The target is a bacterial cupin domain-containing protein.

Target sequence: MSQKLFSKSLMIAAAVLANAASAQHCDHGGHDMVTQINGHVPPGKVASLVDVTVMLDTILPDGNRMLVTKGTRRAGTRVGIHIHEYGGHTCVMSGSITDFVEGHDPGLFPADSCYYMPANTPMTAANLGTQDAVLIDTFVLPPDAEPITIIETCATE

Starting minibinder sequence: MEEEVIVYVSEADEKRLMRARRMAARFIERDEEPSEREFKFIFRILVRAFMAFDRNIGKEKKKRDDVEVNISSFFLLFYRVLEKYQKKRRS

Modelled complex:
């Protein structure tokens, strides 16, 4: 009698533990919290861009919003792992950026190069060089959408 | 290690891109600020280039008569022209 009850309790406990682990995910717009890209913690200390300015913010003929921002990524830092629901485009005006995108090899982008940010794909950008990097980001968004959704914030706590 | 931002556009759009690119390059070479009219022309071409890029990303849809264009150099020149235009407005 007791062994039969113990066996049932064990099976229930295993199912509960699996669900409890799933319940600890941060809710960042329906995405699970991530701390890794391609199975690795990206290099660089998490920090926001500095000296951020809006260069252009306007409504296109099709009703979408075009947003162009300039910012500085300090040497040794990266943005938190994030997604761009609608994608985007970044040009490196000075310094360099190493781009980490889920499902892709890392890319190194020196000054005077550009890369795209695929839609709905976990990614980060790290300045692994010794000088600050000046970046210009371009987004075409629905008018009420955010250009970026950070999905790593739970890991930094 | 250099990645190029490649789009496939009509020949007419390629000609518009090349004209806008030459105009932007001239402002940079001569260290000149664009007028509002000149900026708006370059800006319209940038919008068309970005919309072509957005349609092409991840789909590899190349029409037979389309022309391959590397738009990274256009974006780079446009951003430099945009910085000059904003500096003019601040001064």
């Amino acid at each position: 009698m007791s062994q039969k009850l113990f066996s049932k309790s064990l099976m229930i406990a295993a199912a509960v533990l699996a669900n409890a682990a799933s319940a600890q995910h941060c809710d960042h717009g329906g995405h699970d919290m991530v701390t890794q890209i391609n199975g690795h913690v990206p290099p660089g200390k998490v920090a926001s861009l500095v000296d951020v300015t809006v260069m252009l913010d306007t409504i296109l003929p099709d009703g979408n919003r075009m947003l162009v921002t300039k910012g500085t990524r300090r040497a040794g830092t990266r943005v938190g792992i994030h997604i761009h629901e609608y994608g985007g485009h970044t040009c490196v005006m000075s310094g360099s950026i190493t781009d980490f995108v889920e499902g892709h090899d890392p890319g190194l982008f020196p000054a005077d190069s550009c890369y795209y940010m695929p839609a709905n794909t976990p990614m980060t950008a790290a300045n692994l060089g010794t000088q600050d990097a000046v970046l210009i980001d371009t987004f075409v968004l629905p008018p009420d959408a955010e250009p970026i959704t950070i999905i790593e914030t739970c890991a930094t706590e | 290690m250099e990645e190029e931002v490649i789009v496939y556009v009509s020949e007419a759009d390629e000609k518009r891109l090349m004209r806008a690119r030459r105009m932007a390059a001239r402002f940079i070479e001569r260290d000149e600020e664009p007028s509002e009219r000149e900026f708006k022309f370059i800006f319209r071409i940038l919008v068309r280039a970005f919309m072509a890029f957005d349609r092409n990303i991840g789909k590899e849809k190349k029409k037979r008569d389309d022309v391959e264009v590397n738009i990274s150099s256009f974006f780079l020149l446009f951003y430099r022209v945009l910085e000059k235009y904003q500096k003019k407005r601040r001064s």

All structures and binding effects described here are computed estimates that would need confirming by experiment.

## Mutant 1: V5L

The predicted verdict on V5L was a gain over the starting design. In the loop near the binder's N-terminus, V5 had rested against the target's strand residues H89 and C114. Leucine kept both contacts and also reached the target's Y115 and Y116. It is just as nonpolar as valine but longer, so the gain probably came from covering more of this largely aromatic surface. V5L was carried forward, and this mutant became the running best.

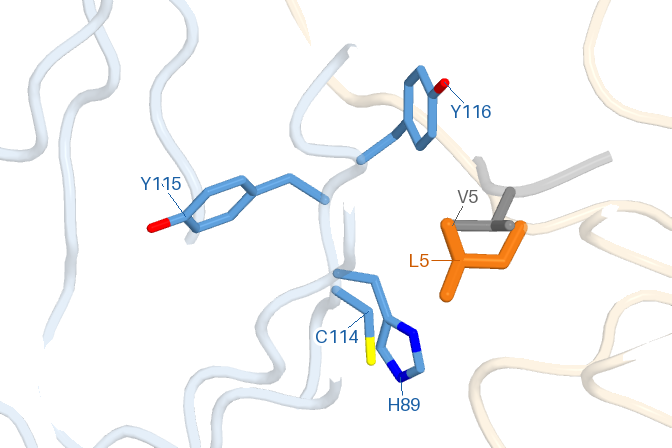
V5L beside target residues H89, C114, Y115 and Y116, with the old side chain in gray, the new one in orange and the target's residues in blue. Each close-up shows one of several predicted models, with close polar atoms joined by dashes; the discussion ignores those that don't recur across predictions.

## Mutant 2: E36S

The E36S mutant's predicted affinity stayed about level with the running best. Position 36 lies in the binder's second helix, and neither glutamate nor serine made a lasting contact with the target. Removing the negative charge apparently cost little because it had no steady partner across the interface. The running best kept E36.

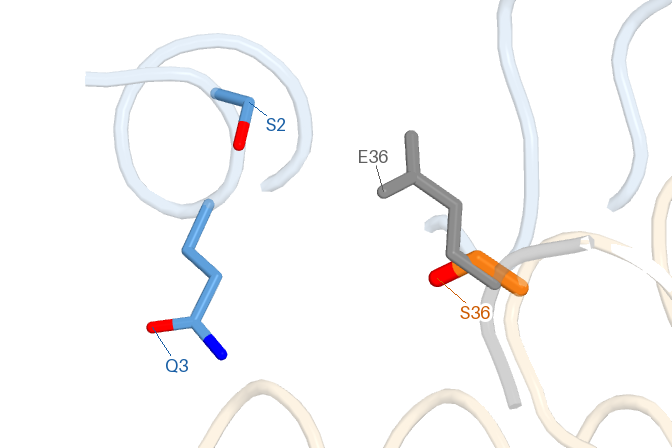
E36S, shown with target residues S2 and Q3.

## Mutant 3: E3K/E36I/L82M/E83P

Next to the running best, the E3K/E36I/L82M/E83P mutant was predicted to bind the target worse. In the binder's N-terminal loop, E3 had touched the target's F109, and lysine gave that up. Position 36 still had no steady partner. In the third helix, M82 kept leucine's contact with the target's M55 and added L56. P83 also stayed against M55, but the salt bridge that E83 had made with the target's K70 was gone.

Proline is a reasonable suspect, since it has no charge to offer K70 and lacks the backbone NH that a helix uses for hydrogen bonding. The substitutions arrived together, however, so the loss could not be assigned to any one of them. None was kept.

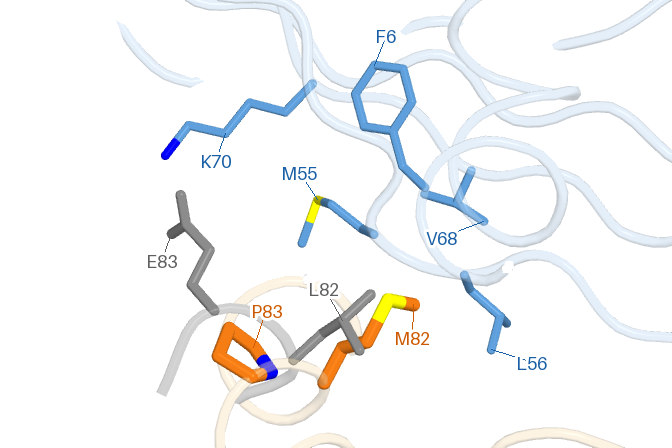
The L82M/E83P substitutions, with target residues F6, M55, L56, V68 and K70.

## Mutant 4: E83Y

E83Y appeared highly detrimental to predicted binding. The binder's E83 had lain against the target's M55 while pairing with K70. With tyrosine there, the complex could not be modelled reliably, so there were no new contacts to interpret. A bulky, neutral ring cannot replace a salt bridge and may also have been hard to accommodate. Together with the proline-containing mutant, this suggested that the negative charge facing K70 mattered. E83 stayed.

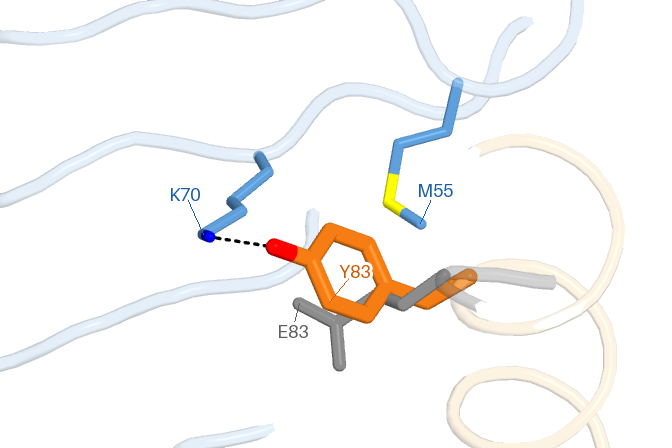
E83Y, shown with target residues M55 and K70.

## Mutant 5: R80W

The R80W mutant was predicted to be a much weaker binder than the running best. From the third helix, R80 had lain along the target's M93 and formed a salt bridge with D112. Tryptophan held no steady contact, and the binder settled on the target in a different orientation. A rigid, uncharged ring is a poor stand-in for a flexible chain with a positive tip, and the shift suggested that arginine had helped fix the binder's position. The substitution was dropped.

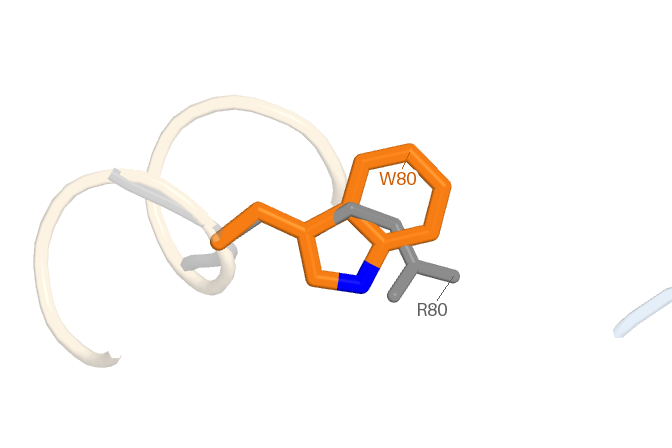
R80W, with the old binder laid onto the new pose and no target residue near enough to be drawn.

## Mutant 6: F50N

With F50N, the binder was expected to bind more strongly than the running best. In the second helix, F50 had pressed against the target's H89, T138 and V140. The smaller, polar asparagine left those residues and touched the target's M66 instead. Elsewhere, the binder's R80 gained a hydrogen bond to the backbone of target M93, and its E83 came against target I136.

Giving up an aromatic contact often hurts, but here the ring may have kept the helices from seating well. The new contacts along the third helix fit that reading, though they do not prove it. F50N joined V5L in the running best.

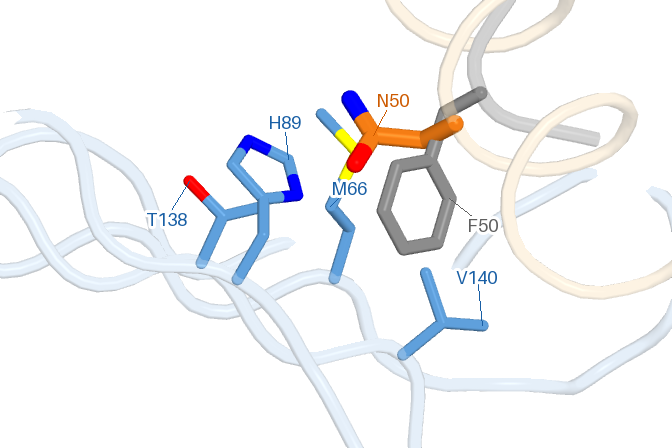
F50N among target residues M66, H89, T138 and V140.

## Mutant 7: R16D

The computed verdict on R16D was neutral. Position 16 belongs to the binder's first helix and had no persistent contact with the target before or after the charge reversal. The binder's F43 lost touch with the target's T58, without an evident penalty. Charge at this distance from the target seemed to matter little, and R16 was retained.

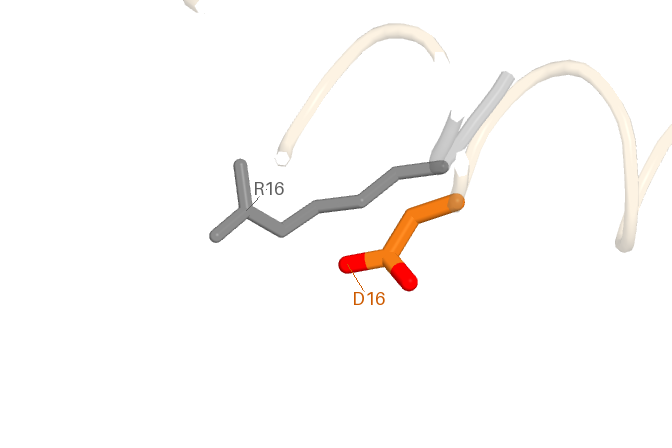
R16D, with no target residue close enough to be drawn.

## Mutant 8: E3Q

The E3Q mutant's modelled affinity rose above the running best. In the design carrying F50N, the binder's E3 no longer held a steady contact, whereas glutamine lay against the target's F109. The second helix adjusted too: binder M51 met target L60, F53 met G88, and D54 met V140, while L46 left M66.

Glutamine is about the size of glutamate but neutral, which may make it easier to settle beside an aromatic ring. The lysine tried earlier, also charged, had likewise failed to hold F109, although other substitutions accompanied it. E3Q was carried forward.

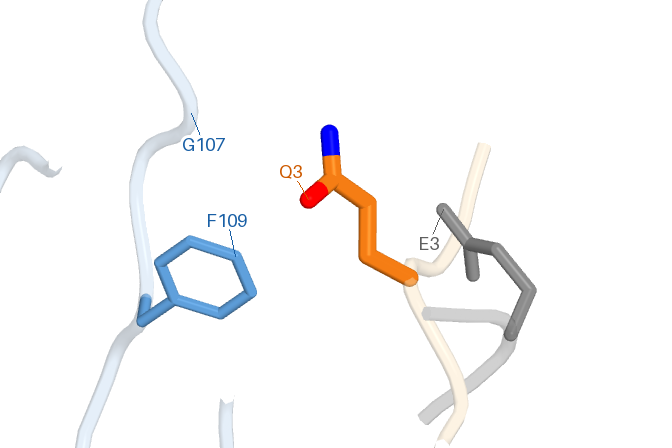
E3Q, shown with target residues G107 and F109.

## Mutant 9: R80K

Compared with the running best, the R80K mutant bound the target worse in the prediction. Lysine preserved both the salt bridge to the target's D112 and the contact with M93, but lost the hydrogen bond to the M93 backbone. The binder's D54 and E83 also let go of target V140 and I136, respectively, while its Y79 gained V68.

Positive charge alone therefore seemed insufficient. Arginine's broad guanidinium group can engage a carboxylate and a backbone carbonyl at once, which lysine's shorter chain and single amino group do less readily. This also fit the larger loss with tryptophan, which kept neither interaction. R80 remained.

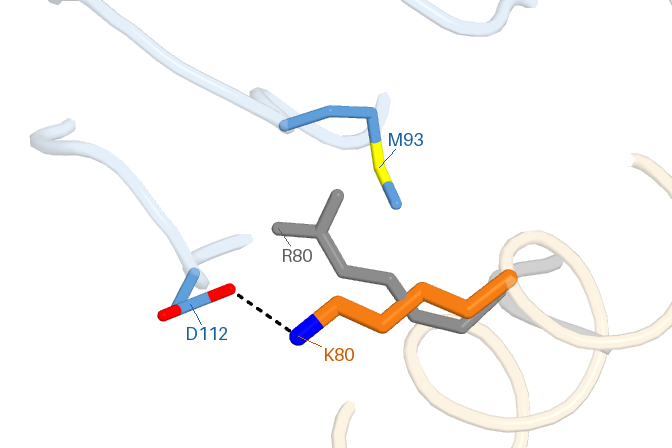
R80K beside target residues M93 and D112.

## Mutant 10: L76R

In the model, L76R appeared severely detrimental to binding. In the third helix, L76 had sat against the target's C91, D112 and C114. Arginine formed a salt bridge with D112 and touched M93, but abandoned both cysteines. The binder's N50 lost target M66 and its M51 lost L60 and D62, although L46 picked up M66 and Y79 picked up V68.

A new salt bridge is no guarantee of improvement. This one probably could not repay the cost of placing a long, charged side chain on a mostly nonpolar patch, especially with the binder's R80 already serving D112. The running best was unchanged.

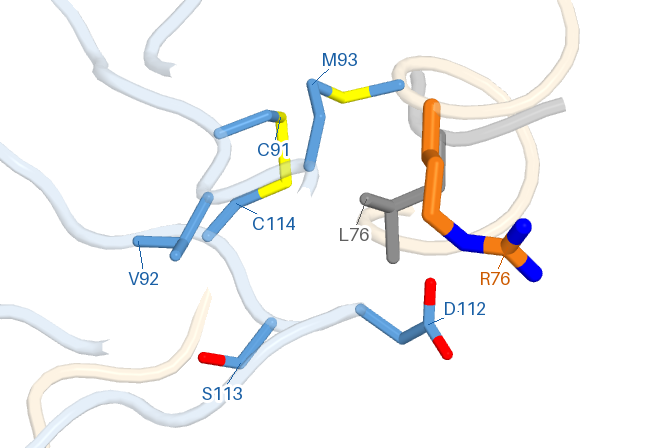
L76R with target residues C91, V92, M93, D112, S113 and C114.

## Mutant 11: L46F/M51Q/F53H/L76V

The L46F/M51Q/F53H/L76V mutant was a stronger predicted binder than the running best. In the second helix, L46 had only grazed the target's L56, whereas phenylalanine rested on M66. M51 had contacted target L60 and D62, but glutamine merely brushed D62. H53 kept phenylalanine's contact with target Y116 while giving up G88 and H89. In the third helix, V76 retained target C91 and D112 and exchanged C114 for M93.

Elsewhere, the binder's Q3 formed a backbone-to-backbone hydrogen bond with target Y116, and its Y79 reached V68. Binder D54, L82 and E83 lost their respective contacts with target V140, L56 and I136.

A ring against methionine is often favorable, and valine, unlike arginine, kept position 76 nonpolar. Either could have helped, but no mutant isolated these substitutions. All four passed into the running best.

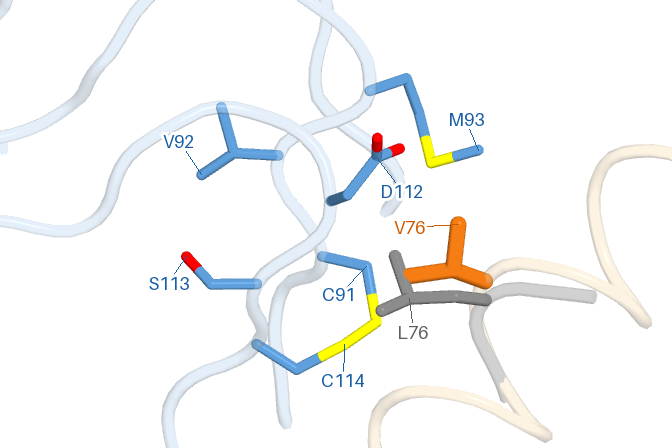
The L76V substitution, with target residues C91, V92, M93, D112, S113 and C114.

## Mutant 12: I57A

With I57A, the binder was expected to bind about as strongly as the running best. In the second helix, I57 had touched the target's Y116, and alanine was too short to maintain that contact. It was apparently dispensable, perhaps because the binder's L5 and H53 also covered Y116. With no gain, I57 was left in place.

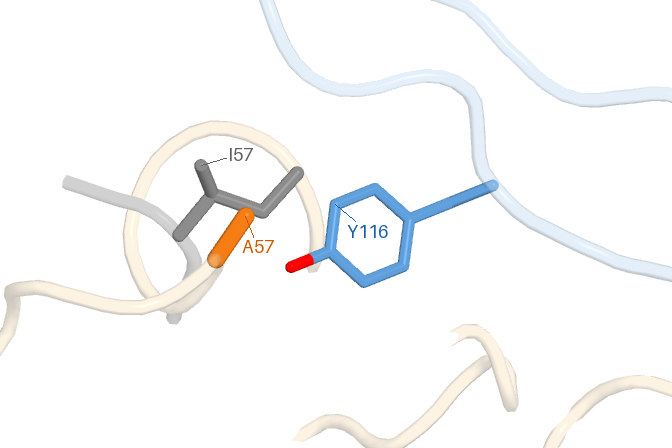
I57A beside target residue Y116.

## Mutant 13: G58K

For G58K, the predicted verdict was neutral. Neither glycine nor lysine at this second-helix position engaged the target in a sustained way. Lysine generally suits a helix better than glycine does, but any such benefit did not show in the binding estimate. The substitution was not adopted.

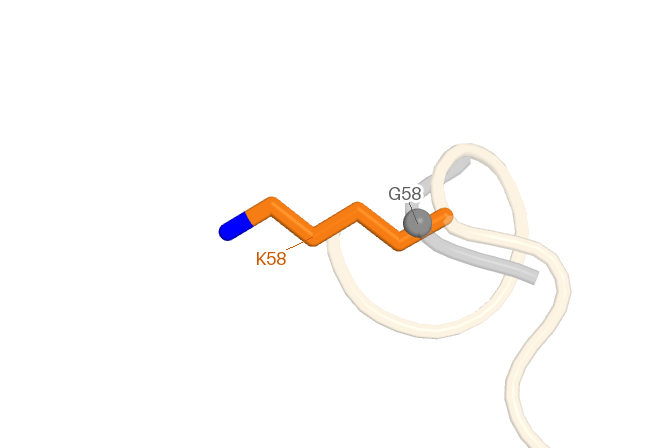
G58K, with no target residue within drawing range.

## Mutant 14: F43V

The F43V mutant's computed affinity sank below the running best. From the second helix, F43 had spanned the target's L56 and M66, and valine held neither. The binder's F46 gained target T138 and its Q86 came against M55, while V76 lost M93. Valine is hydrophobic too, so the likely problem was reach: this nonpolar patch seemed to need a large side chain. F43 was retained.

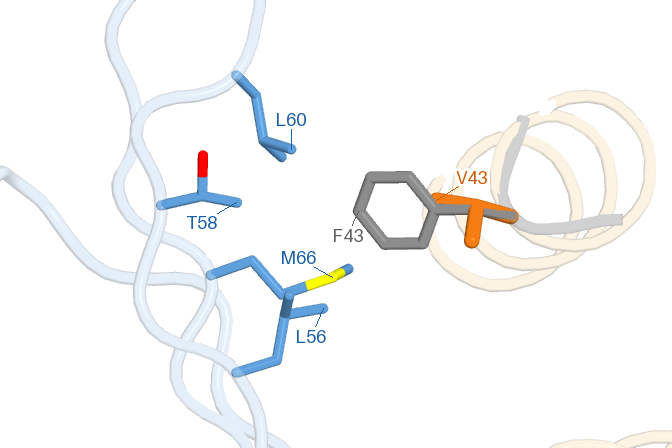
F43V, shown with target residues L56, T58, L60 and M66.

## Mutant 15: L5E

Against the running best, the L5E mutant was predicted to bind worse. The binder's L5 had contacted the target's H89, C114 and Y116. Glutamate kept the latter two, added Y115 and made hydrogen bonds to the backbone of Y115 and Y116, but left H89. The binder's Q3 also lost its backbone hydrogen bond to target Y116, while F75 gained C91.

The new bonds probably did not compensate for stripping water from a carboxylate and losing leucine's nonpolar fit. Across valine, leucine and glutamate, the longer hydrophobic side chain seemed best suited to this site. L5 stayed.

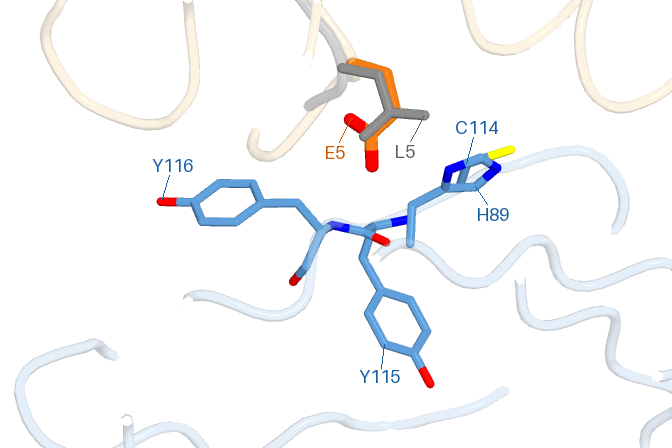
L5E beside target residues H89, C114, Y115 and Y116.

## The best design and what the target wants

The best design overall was mutant 11, carrying E3Q/V5L/L46F/F50N/M51Q/F53H/L76V relative to the start. It was predicted to bind far better than the starting design, with a confidently modelled interface.

Final sequence: MEQELIVYVSEADEKRLMRARRMAARFIERDEEPSEREFKFIFRIFVRANQAHDRNIGKEKKKRDDVEVNISSFFVLFYRVLEKYQKKRRS

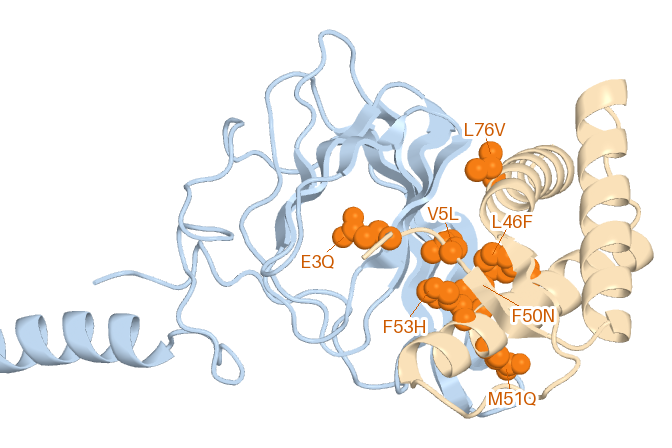
The whole final complex, with the target in pale blue, the binder in pale orange and the side chains that differ from the start as orange spheres.

The predictions favored a nonpolar cover over the target's strands, held by well-placed polar interactions. On the binder's third helix, they favored arginine at 80, for target D112 and the M93 backbone, and glutamate at 83, for target K70. Position 76 suited a nonpolar residue, leucine or valine, against target C91. The binder's Y79, never varied, lay among target V68, C91, M93 and I136 and hydrogen-bonded to H89 and T138.

On the second helix, the predictions favored a large hydrophobic residue at 43, for target L56 and M66, and the smaller asparagine over phenylalanine at 50. F46, Q51 and H53 were supported only as part of a group. In the N-terminal loop, leucine was preferred at 5, against target H89, C114 and Y116, and neutral glutamine at 3, where it finally touched target F109 and hydrogen-bonded to D99 and the Y116 backbone.

The changes to avoid, by these predictions, were glutamate at binder position 5, arginine at 76, a shorter side chain at 43, bulky rings at 80 or 83, and even the conservative lysine at 80. The single substitutions tried at 16, 36, 57 and 58 made little predicted difference.